Nanobody mutations against a TetR/AcrR family repressor

The nanobody covered a mostly helical surface, with acidic, polar and aromatic side chains, on the TetR/AcrR family transcriptional repressor of the nem operon from Methylohalomonas lacus. All structures and binding effects here were computed, and none was tested experimentally.

Target sequence: MTAGRPNSYEIERVIDQATQVFWRQGYQATSIADLLDATQLSRSSLYQAFSNKENLFSRCLQNYCDDLAAQLRQQLADAETGRAFIETTFMQVARGADDPQLRLGCLAMNTAIELGHEDTALAQQAHAGLQQFADIFTAAIRRGQSEQVIAATLDADALGYYLVSGMCGLRTLLKCGAGRSRAEGVARQVLAALD

Starting nanobody: QVKLEESGGGLVQAGGSLRLSCAASGRTSLIKRAGWFRQTPGKERELVAAIYLRSGTTHYADSVKGRFTISRDNAKSTVYLQMNSLKPEDTAVYYCAAREYVRYEEYWGPGTQVTVSS

Numbering runs sequentially along each chain, with no antibody scheme. Each mutant was built on, and compared with, the best design so far.

1. K to Y at position 32 replaced a CDR1 lysine that formed salt bridges with target D16 and D67. Our model suggested that this greatly hindered recognition of the target. The mutant could not be placed reliably, probably because a bulky, neutral ring suits this acidic spot poorly.

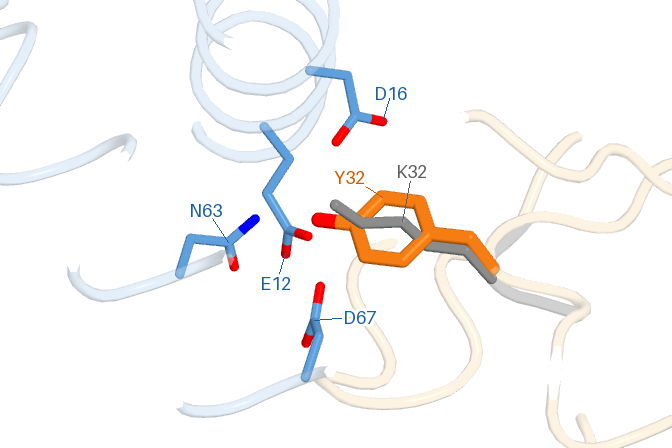
K to Y at position 32, laid onto the earlier pose near target E12, D16, N63 and D67, with the old side chain gray, the new one orange and target residues blue. Only one of the repeated predictions is pictured each time, with dashes for its possible hydrogen bonds; the text goes by what most predictions agree on, which may be fewer bonds.

2. R to L at position 54 came with Y to K at position 104. The arginine had paired with target D67, while the tyrosine lay against target D16 and Q20. With both mutations, predicted engagement was impaired. No dependable pose emerged; losing the charge pair may have mattered, but the two effects could not be separated.

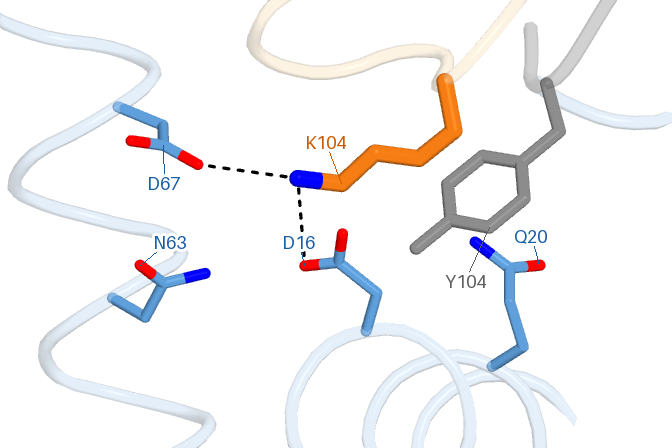
Y to K at position 104, with target D16, Q20, N63 and D67.

3. S to R at position 29 changed a CDR1 residue resting on target Q74. This was expected to leave binding about as it was. The arginine added a salt bridge to target D78, but hydrogen bonds from binder V102 and Y104 disappeared, perhaps offsetting it.

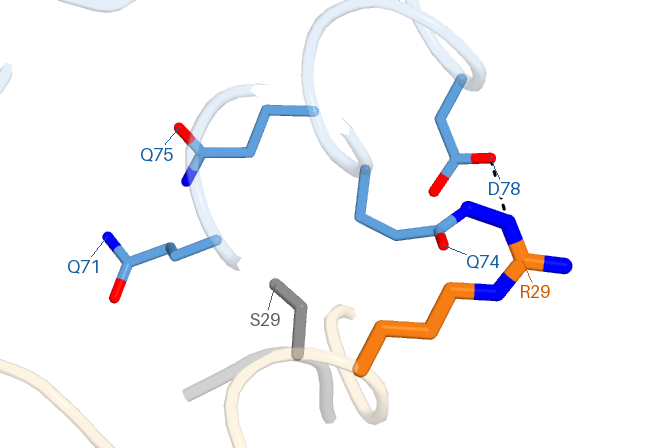
S to R at position 29, with target Q71, Q74, Q75 and D78.

4. T to S at position 57 was paired with Y to F at position 104. The threonine had touched target S8 and Y9 and hydrogen-bonded to E12; the tyrosine had bonded to the target's D16 backbone. Predicted binding improved, and both mutations were carried forward. Serine kept the threonine's contacts, while phenylalanine stayed on target Q20 without the hydrogen bond. The contacts did not explain the gain, and neither mutation could take sole credit.

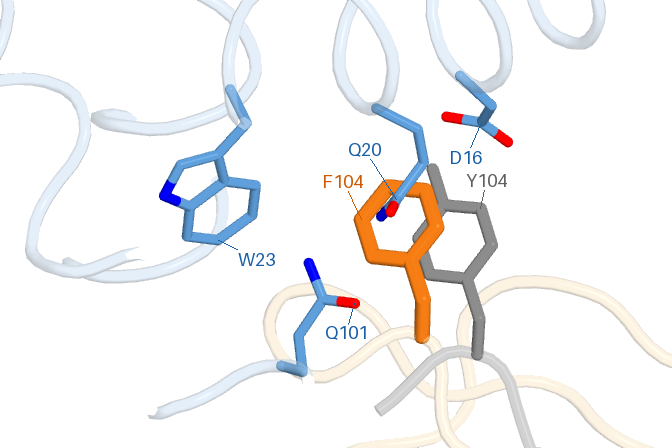
Y to F at position 104, with target D16, Q20, W23 and Q101.

5. A to G at position 50 removed a CDR2 methyl group lying against target Y9. The computed verdict on binding was neutral. Glycine only grazed the ring, so the methyl apparently contributed little.

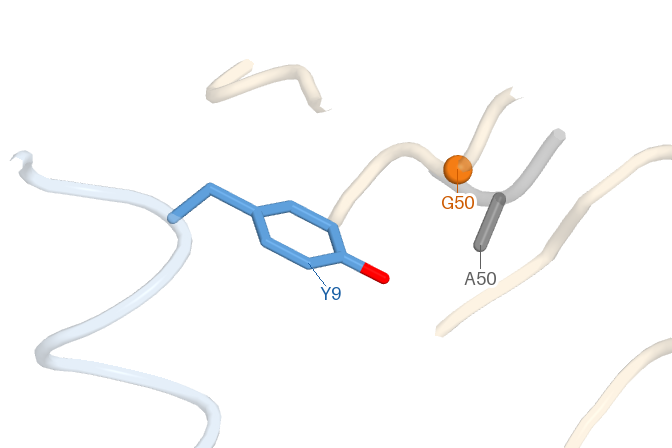
A to G at position 50, beside target Y9.

6. Y to H at position 101 altered a CDR3 residue leaning on target D67. For predicted binding, this was inconsequential. Histidine kept the contact and added a hydrogen bond to that aspartate, which perhaps gained little over bonding to water.

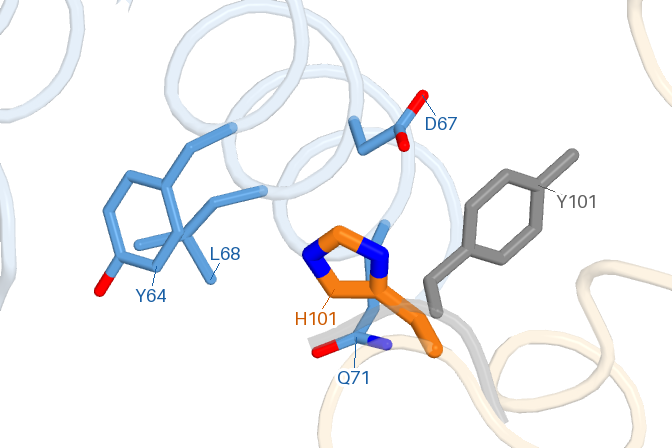
Y to H at position 101, with target Y64, D67, L68 and Q71.

7. F to N at position 104 removed the ring resting on target Q20. Our model suggested little effect on recognition. Asparagine made no lasting target contact, implying that the ring was dispensable in this design.

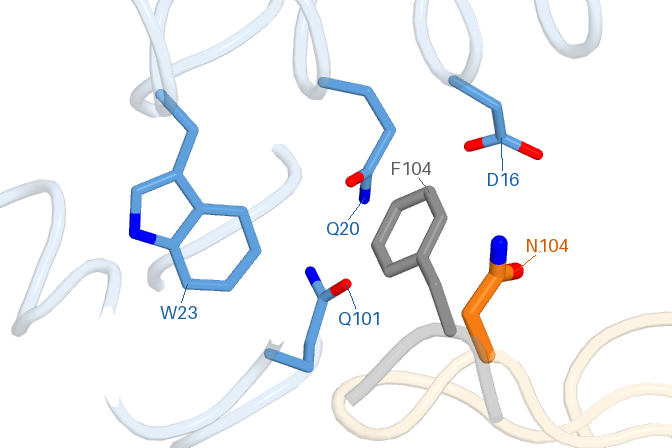
F to N at position 104, with target D16, Q20, W23 and Q101.

8. R to E at position 54 reversed the charge of a CDR2 residue paired with target D67. Engagement was predicted to suffer. Glutamate found no stable partner, likely because it forfeited the salt bridge and brought negative charge toward an acidic surface.

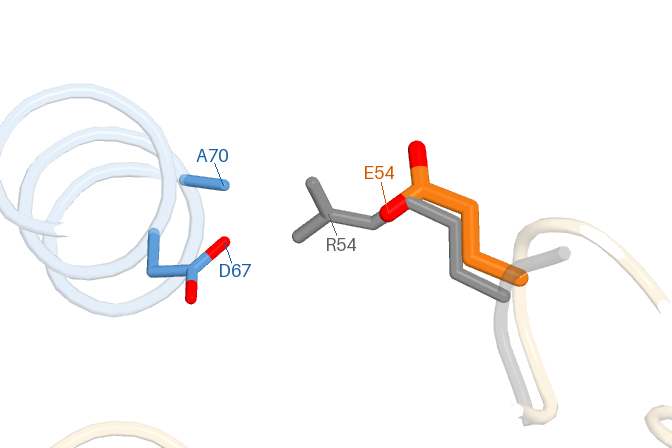
R to E at position 54, with target D67 and A70.

9. A to W at position 50 enlarged the side chain facing target Y9. This was expected to weaken binding severely. The model found no convincing pose. Since glycine had been tolerated, there was probably too little room for an indole.

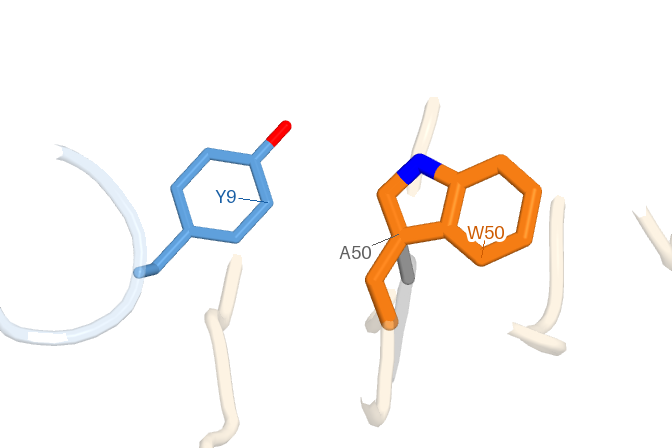
A to W at position 50, beside target Y9.

10. S to N at position 55 came with Y to K at position 101. The serine had hydrogen-bonded to target E12, and the tyrosine had touched target D67. Modeled binding held steady. Asparagine kept the E12 bond, and lysine lay against D67 without forming a salt bridge. Binder R54 gained a pairing with E12 as binder S57 lost its bond there, plausibly an even trade.

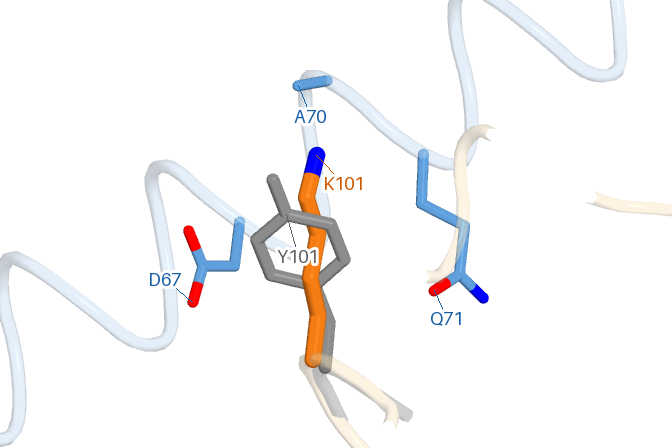
Y to K at position 101, with target D67, A70 and Q71.

11. V to L at position 102 lengthened a CDR3 side chain touching target L68. The predicted effect on binding was strongly favorable, and the mutation was kept. Leucine reached target W23, Y64, D67 and L68, and its backbone hydrogen-bonded to target Q101. Binder R99 also paired with target D16, and binder K32 bonded to target N63. The longer side chain probably filled a largely hydrophobic patch and steadied the surrounding contacts.

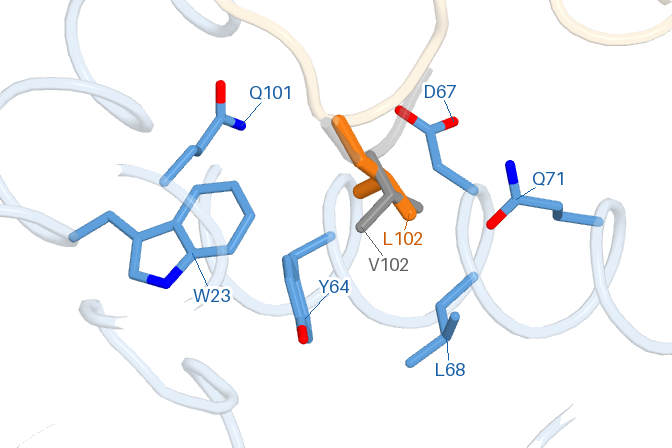
V to L at position 102, with target W23, Y64, D67, L68, Q71 and Q101.

12. Y to K at position 101 was combined with L to V at position 102. The tyrosine had rested on target D67, and the leucine in the patch just described. For computed binding, the pair made little difference, and it was not adopted. Lysine stayed on D67; valine lost target W23 and the Q101 bond, while binder F104 gained target D16 and T19. Given leucine's earlier advantage, something may have compensated, but the contacts did not settle what.

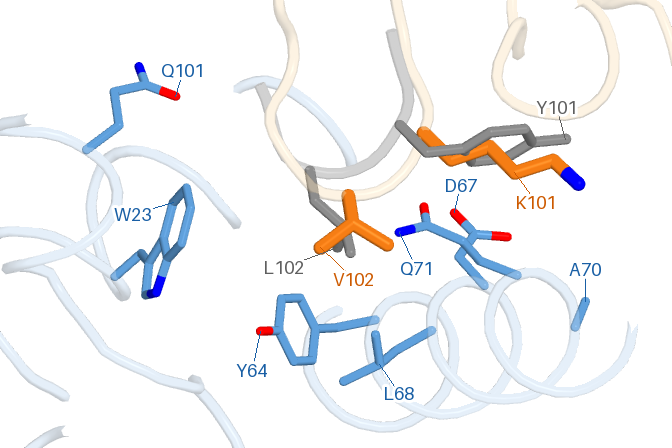
Y to K at position 101 and L to V at position 102, with target W23, Y64, D67, L68, A70, Q71 and Q101.

13. Y to N at position 52 replaced a CDR2 ring spanning target Y9, E12, R13 and D16, with hydrogen bonds to D16 and the R13 backbone. Our model suggested a major loss of recognition. Asparagine held no target contact, and binder K32 and S55 also lost polar interactions. It was probably too short to replace the tyrosine as an anchor on this helix.

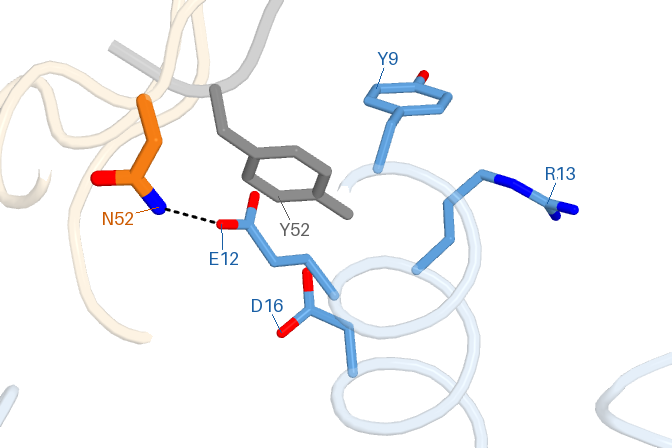
Y to N at position 52, with target Y9, E12, R13 and D16.

14. S to R at position 57 came with H to N at position 59. Both original residues had touched target Y9, and the serine had also bonded to target E12. Together, the mutations were predicted to impair engagement badly. The pose shifted: arginine merely brushed target S8, asparagine hydrogen-bonded to it, and binder A50 left Y9. Disrupted packing around that ring was a plausible cause, though neither mutation was tried alone.

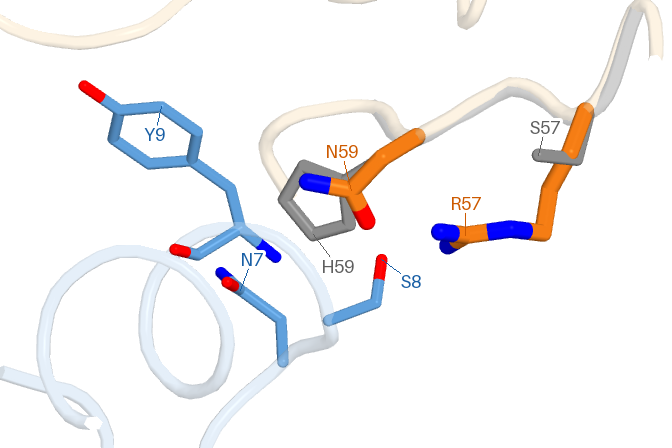
S to R at position 57 and H to N at position 59, with the old binder laid onto the new pose near target N7, S8 and Y9.

15. Y to F at position 101 removed the hydroxyl from the ring touching target D67. This was expected to weaken binding. Phenylalanine spread across target Y64, D67, L68 and Q71, while binder L102 lost D67 and L68. The ring seemed to compete with its neighbor for the same surface.

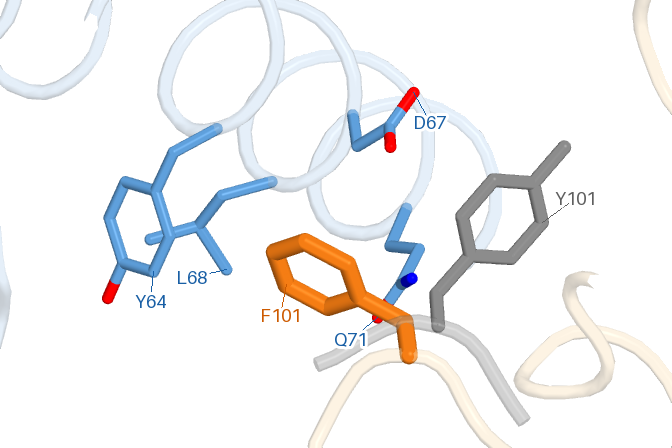
Y to F at position 101, with target Y64, D67, L68 and Q71.

16. R to S at position 99 replaced the CDR3 arginine paired with target D16. Predicted binding deteriorated. Serine made no persistent contact, and binder K32 lost its bond to target N63, suggesting that the arginine supported a wider polar network.

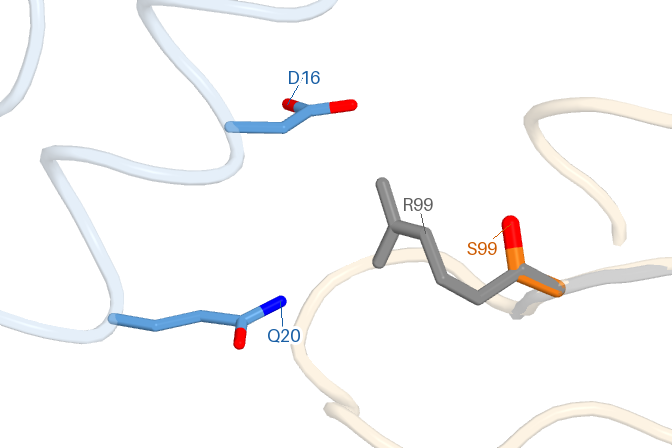
R to S at position 99, with target D16 and Q20.

17. Y to L at position 101 again changed the residue lying on target D67. The computed verdict was favorable, and the mutation was kept. Leucine still touched D67, binder L30 moved from target Q71 to A70 and Q74, and binder K32 lost its salt bridge to target D16. Unlike phenylalanine, leucine left binder L102 its contacts, but so had tyrosine, so the gain was not clearly explained.

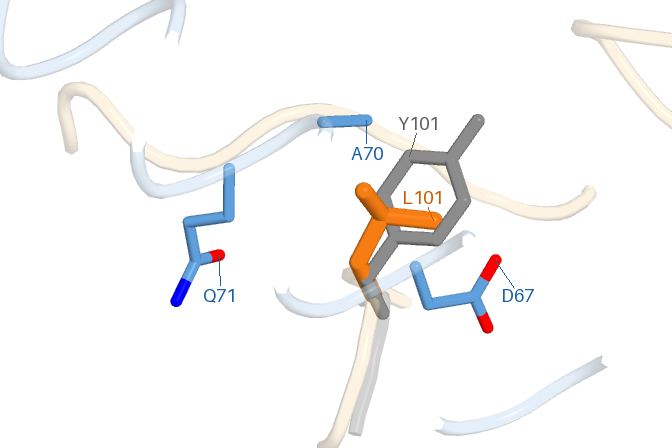
Y to L at position 101, with target D67, A70 and Q71.

The best design overall carried T to S at position 57, Y to L at position 101, V to L at position 102 and Y to F at position 104. Its interface was modeled with confidence, and its predicted binding was far better than at the start.

Final nanobody: QVKLEESGGGLVQAGGSLRLSCAASGRTSLIKRAGWFRQTPGKERELVAAIYLRSGSTHYADSVKGRFTISRDNAKSTVYLQMNSLKPEDTAVYYCAARELLRFEEYWGPGTQVTVSS

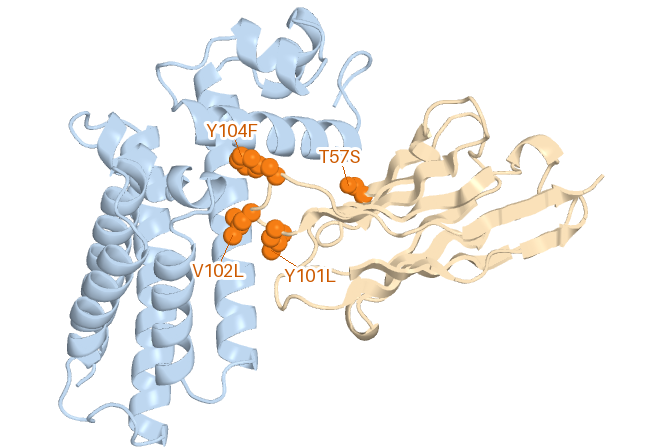
The final complex, with the target pale blue, the binder pale orange and the side chains that differ from the start as orange spheres.

For this target, the predictions favored a binder with Y52 along the target helix bearing Y9 to D16, and positive side chains at positions 32, 54 and 99 facing target D16 and D67. Leucine at binder position 102, against target W23, Y64 and L68, gave the largest modeled gain, although valine held level alongside lysine at 101. Leucine did best at 101. Around target Y9 and E12, the models favored a small residue at binder position 50 and retaining S57 and H59. Binder positions 29, 55 and 104 looked more forgiving.

The predictions argued against large rings at binder positions 32 and 50, a short side chain at 52 or 99, negative charge at 54, and phenylalanine at 101 beside L102. An added salt bridge or hydrogen bond did not by itself assure better predicted binding.